# A nanobody against a Streptomyces polyketide cyclase

The target, a Streptomyces protein of the polyketide cyclase/dehydrase and lipid transport family: MSADDEPLYAAEFAPVEGGRVTIRTRDYGTVVLDEPDWCNGRHMQGGFREDIQHQSADVDMTFNVGQATGPATLLSSYLQLRPFSPTRPDLLMSVEFSDQDVALDPAGLDALAAALVEHACVVRHAARRLAVLRETGR

The starting nanobody: QVQLVESGGGLVQPGGSLRLSCVDSRSFISLHLMNWYRQAPGKERELVAALYQSGKTDYADSVKGRFTISRDNAKNTVYLQMRDLKPEDTAVYYCNLRRYGREGDNPWGQGTQVTVSS

Folding the sequences together gives this model.
Amino acid sequence: MSADDEPLYAAEFAPVEGGRVTIRTRDYGTVVLDEPDWCNGRHMQGGFREDIQHQSADVDMTFNVGQATGPATLLSSYLQLRPFSPTRPDLLMSVEFSDQDVALDPAGLDALAAALVEHACVVRHAARRLAVLRETGR
Amino acid sequence: QVQLVESGGGLVQPGGSLRLSCVDSRSFISLHLMNWYRQAPGKERELVAALYQSGKTDYADSVKGRFTISRDNAKNTVYLQMRDLKPEDTAVYYCNLRRYGREGDNPWGQGTQVTVSS
């Protein structure tokens, strides 16, 4: 029984040629799609049609906490499109932070930006307060 | 970056059952394609189960109907429930996480040994 022991999914990514990607699936044969200009070109083969995705490169918010610890990533984001998702086929931005991942539309991104700006003020005040506390020994 | 710790292996008789666990020290297992691999002595590592972001699962033909992959997001844990174990299932079992479209250089852990012997 050798020929029926197919791999679950292929390790190599699907080929992208002429602005199109050709993806083998377990449940829908071969699917051919347009490749968006922003896509990173990496599509897994041998999975399910509804798990097909286009993703952009990551955009990370990082800062250095010290050489011993290396840079910390506080927030990571990328465009994501799941064209065959039965529930969420829209182009969205996946945003990873803490122990959560959320998919945001433009209004959601505006709300995230507002929250980040507000908290930057909190951090600046915390830095000043800490400096005072260290000097006074309180 | 990620430390995955496999556990739950052991010595079991043919026909027996074991449940393997894979714990992620970070809280991102729901974002990944979750896999179980196994490697028997002198053989190549082989993929035996996959859990996709959609929740769909797939299995190697040699384990279909006997193994079940699942996850518990609250515990950041992926499981491999193995039933009706056979001597040919003897191997070190490893879990691995992948983000879609990223064939990263995730280091393999120590794995967990499963031995099925009469």

Numbering runs sequentially along each chain, without an antibody scheme. The site spans strands, loops and short helical stretches. At the start, the binder's CDR2 lies against target Phe48, Glu50 and Asp51, CDR3 reaches target Met44, Gln55, Asp58 and Glu96, and CDR1 touches target Tyr9 and Asp101.

All structures here are computed, as is every verdict on whether a swap helps, harms or preserves binding. Each candidate is built on the running best and compared with it.

## Arginine in place of Leu33, lysine in place of Tyr100

Binder Leu33 rests on target Tyr9. Binder Tyr100 lies against target His43, Met44, Gln53 and Gln55, hydrogen bonding to the backbone of Met44 and Gln53.

Computed binding goes down sharply, and the starting design stays. The candidate finds no reliable pose. Putting charges at two packing positions may be the cause, though the swaps cannot be judged separately.

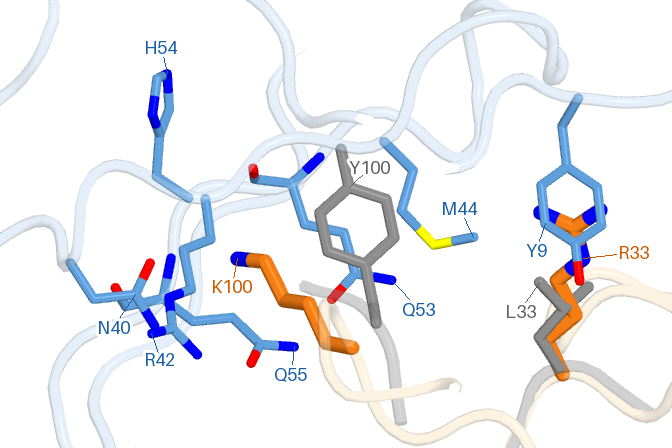
Arginine and lysine in place of Leu33 and Tyr100, overlaid on the earlier pose near target Tyr9, Met44 and Gln55, with old side chains gray, new ones orange and target residues blue. These views use one predicted model apiece and draw its polar contacts as dashes; some don't hold up in repeat predictions, and the text doesn't count them.

## Alanine in place of Thr57

Binder Thr57, in CDR2, only grazes target Phe48.

The candidate performs about the same in silico and is set aside. Alanine grazes the same ring, suggesting that threonine adds little here. Binder Glu103 also leaves target Phe13, at no evident cost.

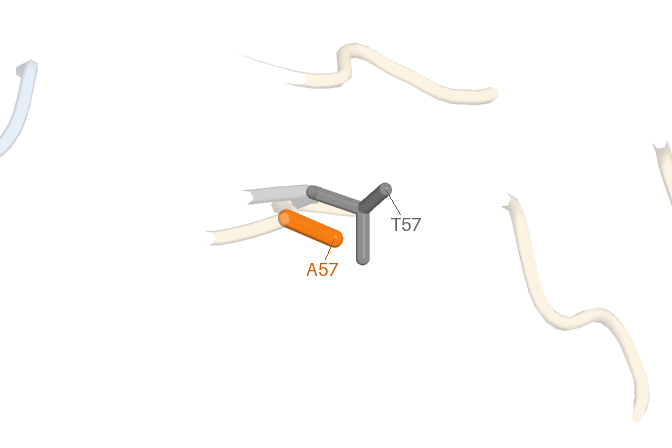
Alanine in place of Thr57, with no target residue near enough to draw.

## Phenylalanine in place of Tyr52, arginine in place of Ser54

Binder Tyr52 sits against target Gly47, Phe48 and Asp51. Binder Ser54 touches target Glu50 and hydrogen bonds to Asp51 through both backbone and side chain.

The modelled interface deteriorates severely, leaving no dependable pose, and both swaps are dropped. Arginine might seem suited to an acidic patch, but it may be too large for the serine's niche. The missing tyrosine hydroxyl could also matter.

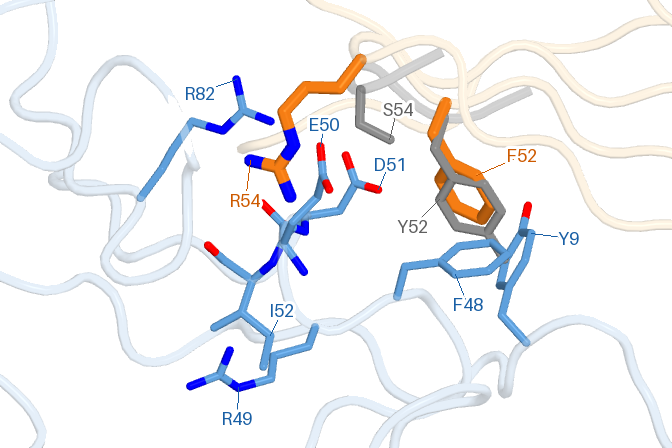
Phenylalanine and arginine in place of Tyr52 and Ser54, overlaid on the earlier pose near target Phe48, Glu50 and Asp51.

## Alanine in place of Asp58, leucine in place of Tyr100

Binder Asp58 forms a salt bridge with target Arg26 and touches Leu8 and Phe48. Binder Tyr100 still lies among target His43, Met44, Gln53 and Gln55.

Computed binding goes up, and this candidate becomes the running best. The pose shifts. Ala58 keeps a contact with target Arg26, while Leu100 rests on target Met44 and hydrogen bonds through its backbone to Asn40 and Arg42. Binder Phe28 and His32 now reach target Glu96, and binder Arg102 pairs with target Asp60. The smaller side chains may allow a better seating that outweighs the lost salt bridge, although neither can be credited alone.

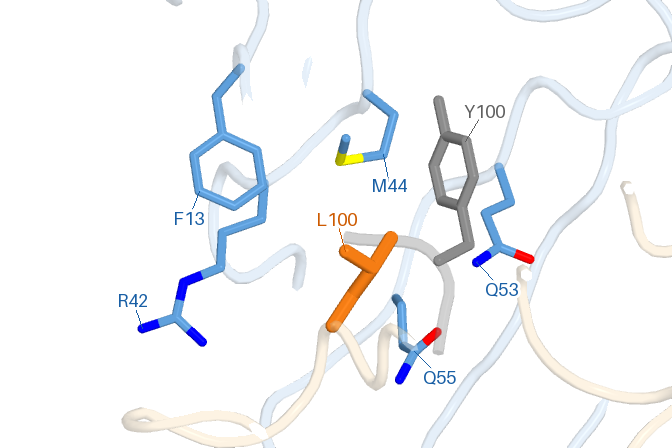
Leucine in place of Tyr100 near target Phe13, Arg42 and Met44, with the old binder overlaid on the new pose.

## Asparagine in place of Gln53, glutamate in place of Arg102

Binder Gln53 rests on target Arg82 at most lightly, brushing Asp51, Gln53 and Gln80 as well. Binder Arg102 forms salt bridges with target Asp58 and Asp60 and a hydrogen bond with Ser76.

Computed binding holds roughly level, so the running best stands. In a shifted pose, Glu102 gives up those bonds, while Asn53 hydrogen bonds to target Arg82 and, through its backbone, to Asp51. Gains and losses may cancel.

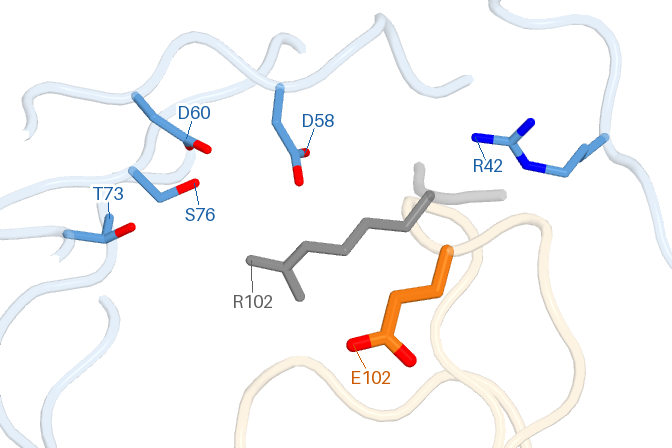
Glutamate in place of Arg102 near target Arg42, Asp58, Asp60 and Ser76.

## Asparagine in place of Leu31, aspartate in place of Glu103

Binder Leu31 lies against two target acids, Glu96 and Asp101. Binder Glu103 forms a salt bridge with target Arg42.

This candidate outperforms the running best in silico, and both swaps are carried forward. Asp103 preserves the salt bridge, while Asn31 hydrogen bonds to target Tyr78, Gln80, Arg82 and Ser94. An amide can both donate and accept hydrogen bonds, so it probably suits this polar patch better than leucine, though the shorter acid may contribute too.

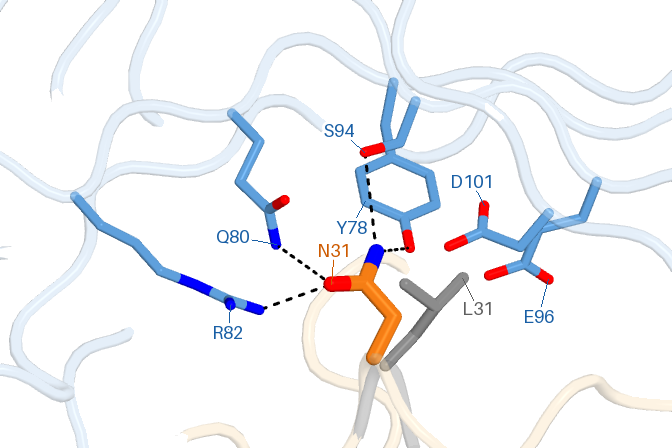
Asparagine in place of Leu31 among target Tyr78, Gln80, Arg82 and Ser94.

## Valine in place of Gln53

Binder Gln53 now leans on target Arg82.

The modelled interface improves, and valine joins the running best. It keeps that contact and adds a backbone hydrogen bond to target Asp51, while the backbone of binder Asn31 gains one to target Arg82. Valine's side chain cannot hydrogen bond, so its compact shape probably helps by letting the nearby backbone settle against the target.

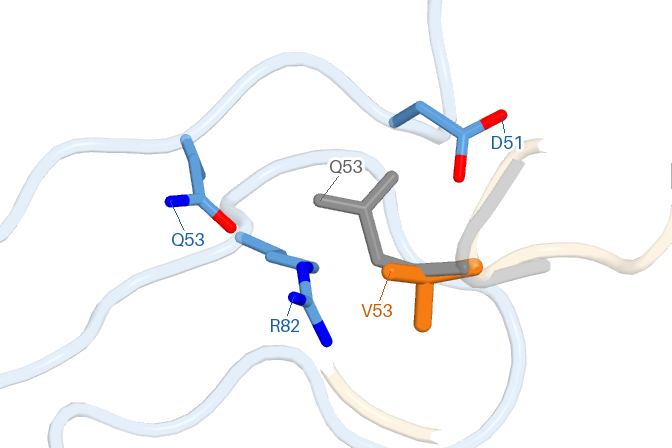
Valine in place of Gln53 near target Asp51, Gln53 and Arg82.

## Leucine in place of Tyr52, histidine in place of Arg102

Binder Tyr52 covers target Gly47, Phe48 and Asp51. Binder Arg102 bonds to target Asp58, Asp60 and Ser76, and through its backbone to Arg42.

Computed binding goes down steeply, and neither swap is kept. Leu52 touches the same residues as tyrosine. His102 hydrogen bonds to target Asp58 and Arg42 but forms no salt bridges, and binder Asp103 loses its own with target Arg42. Lost charge pairs may matter, but the earlier candidate with Glu102 held level, which also casts suspicion on losing the flat ring at position 52.

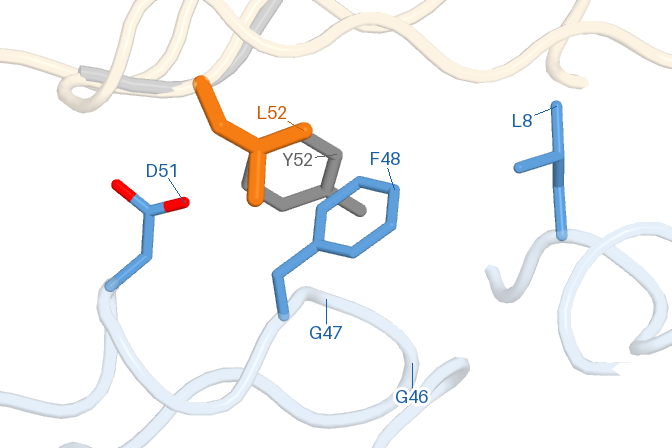
Leucine in place of Tyr52 beside target Gly47, Phe48 and Asp51.

## Phenylalanine in place of Tyr52

This swap removes only the hydroxyl from the binder ring lying on target Gly47, Phe48 and Asp51.

The modelled interface is about as good as before, and tyrosine stays. Phenylalanine makes the same contacts, so the hydroxyl appears dispensable. That points to Arg54 as the likelier problem in the earlier pairing, although the background has since changed.

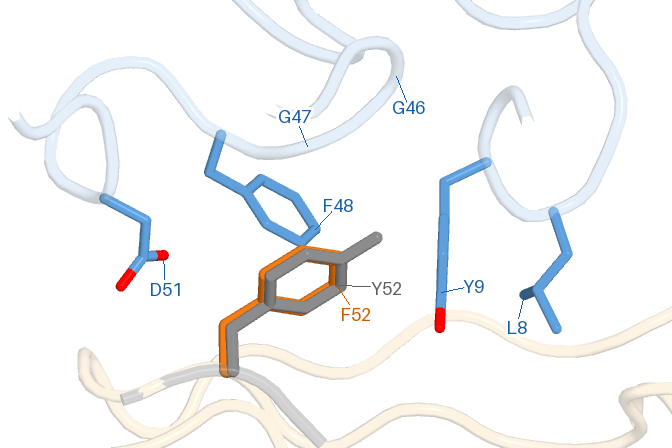
Phenylalanine in place of Tyr52 beside target Gly47, Phe48 and Asp51.

## Lysine in place of Arg98

Binder Arg98, in CDR3, lies against target Met44.

Computed binding scarcely moves, and arginine is retained. Lysine touches the same methionine, suggesting that either long, flexible, basic side chain will serve.

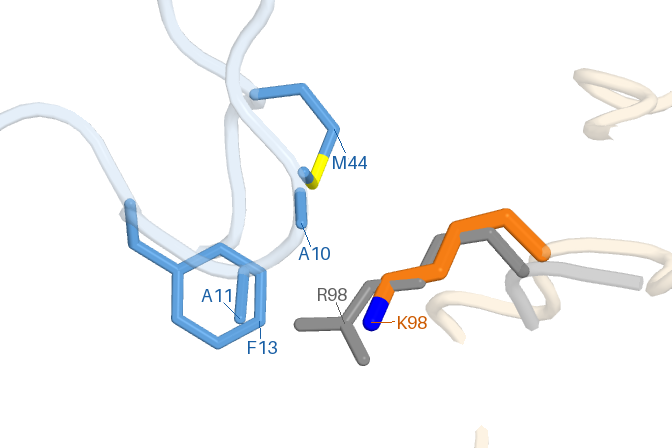
Lysine in place of Arg98 near target Phe13 and Met44.

## Proline in place of Arg99

Binder Arg99 forms salt bridges with target Asp58 and Glu96.

The candidate underperforms in silico and is discarded. Proline makes no lasting target contact, and backbone hydrogen bonds from binder Leu100 to target Asn40 and from binder Gly101 to target Asp58 disappear. The cost probably combines lost charge pairing with a constrained loop.

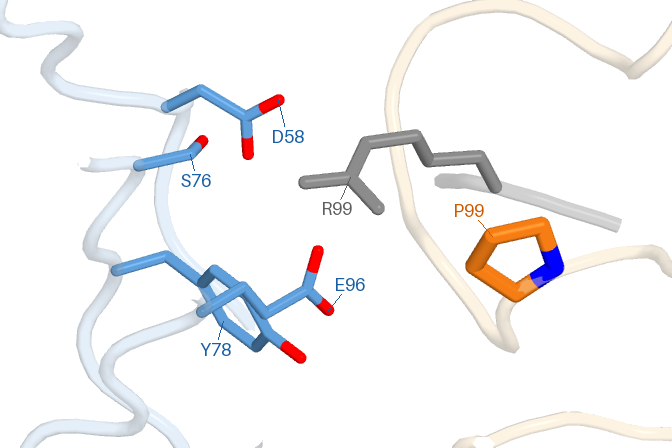
Proline in place of Arg99 near target Asp58 and Glu96.

## Leucine in place of Asn31, tyrosine in place of Leu100

Both swaps restore starting residues. Binder Asn31 bonds to target Tyr78, Gln80, Arg82 and Ser94. Binder Leu100 nestles among target Phe13, Arg42, Met44 and Gln55, its backbone bonded to Asn40 and Arg42.

Computed binding goes down by a wide margin, leaving the running best unchanged. Leu31 merely touches target Asp101. Tyr100 lies on target Met44, Gln53 and Gln55 without the backbone bonds, and binder Arg99 loses target Asp58. Both loops appear to lose their anchoring, in unknown shares.

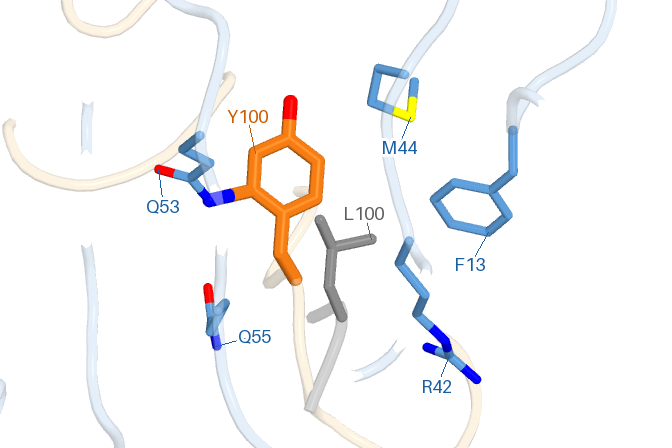
Tyrosine in place of Leu100 near target Phe13, Arg42, Met44 and Gln55.

## Tyrosine in place of Asn31, aspartate in place of Ala58

Binder Asn31 holds the polar patch around target Gln80, and binder Ala58 touches target Arg26.

The modelled interface deteriorates greatly, and the candidate is dropped. Tyr31 keeps the backbone bond to target Arg82 but reaches toward Arg88 and Asp101, abandoning the amide's network. Asp58 regains its salt bridge with target Arg26, while binder Lys64 loses its bond to target Asp4. The ring is plausibly too large for the asparagine's site, though aspartate may share the blame.

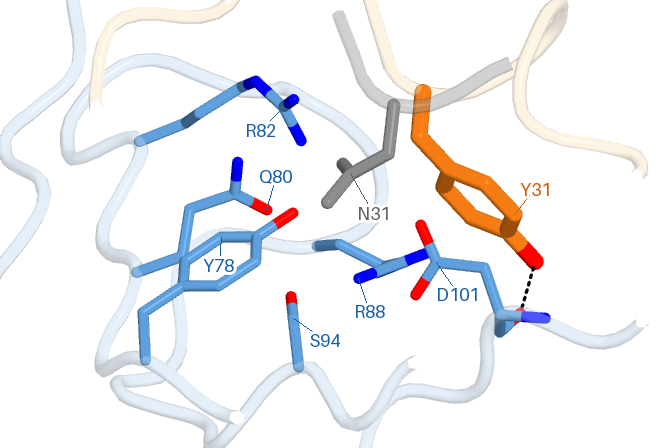
Tyrosine in place of Asn31 near target Tyr78, Gln80, Arg82, Arg88 and Asp101.

## Arginine in place of Val53, phenylalanine in place of Arg98

Binder Val53 contacts target Arg82 and bonds through its backbone to Asp51. Binder Arg98 touches target Met44.

This pair underperforms in silico and is not kept. Phe98 adds contact with target Phe13. Arg53 hydrogen bonds to target Gln80 but brings positive charge close to Arg82, and binder Asn31 loses its bonds to target Tyr78 and Gln80. Repulsion and crowding are plausible causes, though phenylalanine's part is unresolved.

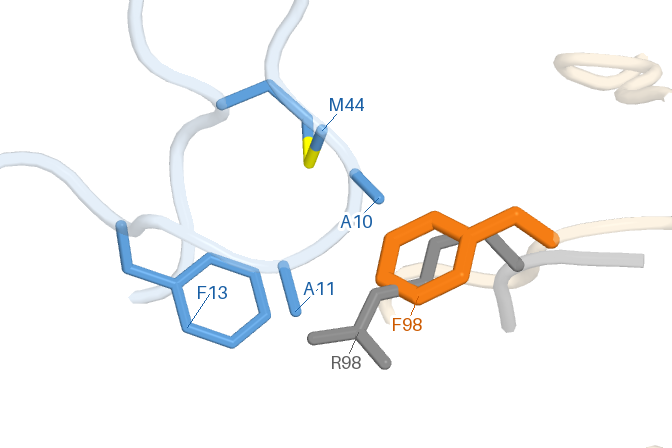
Phenylalanine in place of Arg98 near target Phe13 and Met44.

## Aspartate in place of Ala58, phenylalanine in place of Arg98

Binder Ala58 rests on target Arg26, and binder Arg98 on target Met44.

Computed binding goes down, so the running best stays. Asp58 again pairs with target Arg26, and Phe98 again reaches target Phe13. Meanwhile, binder Leu47 trades target Ala10 for Tyr9, and binder Lys64 releases target Asp4. These framework changes accompany both returns to aspartate, but similar losses were tolerated with Phe52, so the contacts do not fully explain the decline.

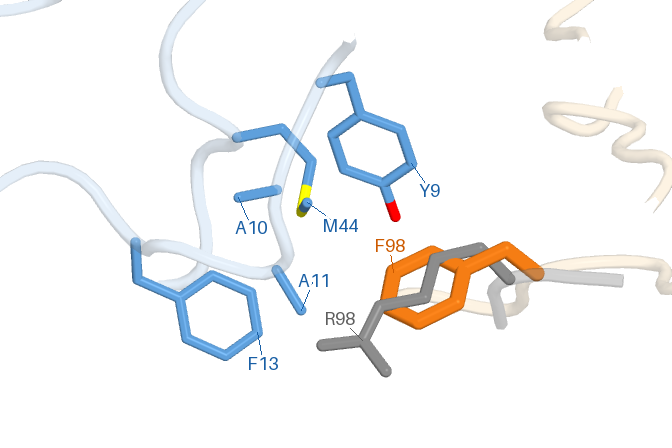
Phenylalanine in place of Arg98 near target Tyr9, Ala10, Phe13 and Met44.

## The final design and what the target wants

The best design overall is the candidate that introduced Val53: QVQLVESGGGLVQPGGSLRLSCVDSRSFISNHLMNWYRQAPGKERELVAALYVSGKTAYADSVKGRFTISRDNAKNTVYLQMRDLKPEDTAVYYCNLRRLGRDGDNPWGQGTQVTVSS

It carries Asn31, Val53, Ala58, Leu100 and Asp103. It far outperforms the starting nanobody in silico, and its interface is predicted with confidence.

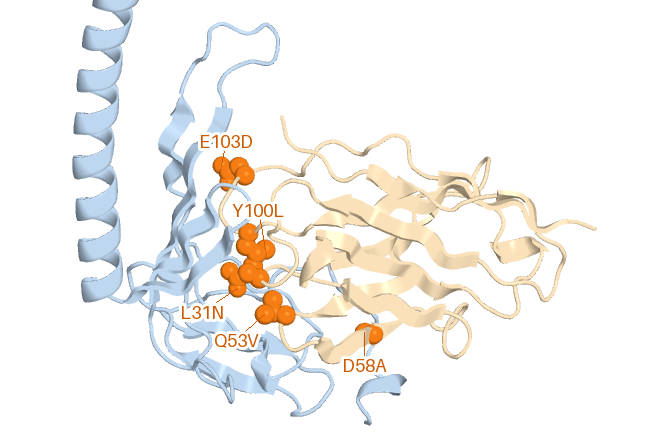
The final complex, with the target pale blue, the binder pale orange and side chains that differ from the start as orange spheres.

In CDR1, the predictions favor a small amide at binder position 31, facing target Tyr78, Gln80, Arg82 and Ser94. In CDR2, they favor an aromatic ring at 52 against target Gly47 and Phe48, compact valine at 53 beside target Arg82, serine at 54 for target Asp51, and alanine at 58.

In CDR3, they favor arginine or lysine at binder position 98, arginine at 99 between target Asp58 and Glu96, and leucine at 100 against target Phe13 and Met44. Binder Arg102 and Asp103 add charge pairs, though Arg102 is not shown to be essential.

The predictions argue against proline at binder position 99. On the weaker evidence of paired swaps, they also disfavor leucine or tyrosine at 31, arginine at 33, 53 or 54, leucine at 52, aspartate at 58, phenylalanine at 98, lysine or tyrosine at 100, and histidine at 102. Overall, they favor side chains that fit closely enough for the loop backbones to bond to the target as well.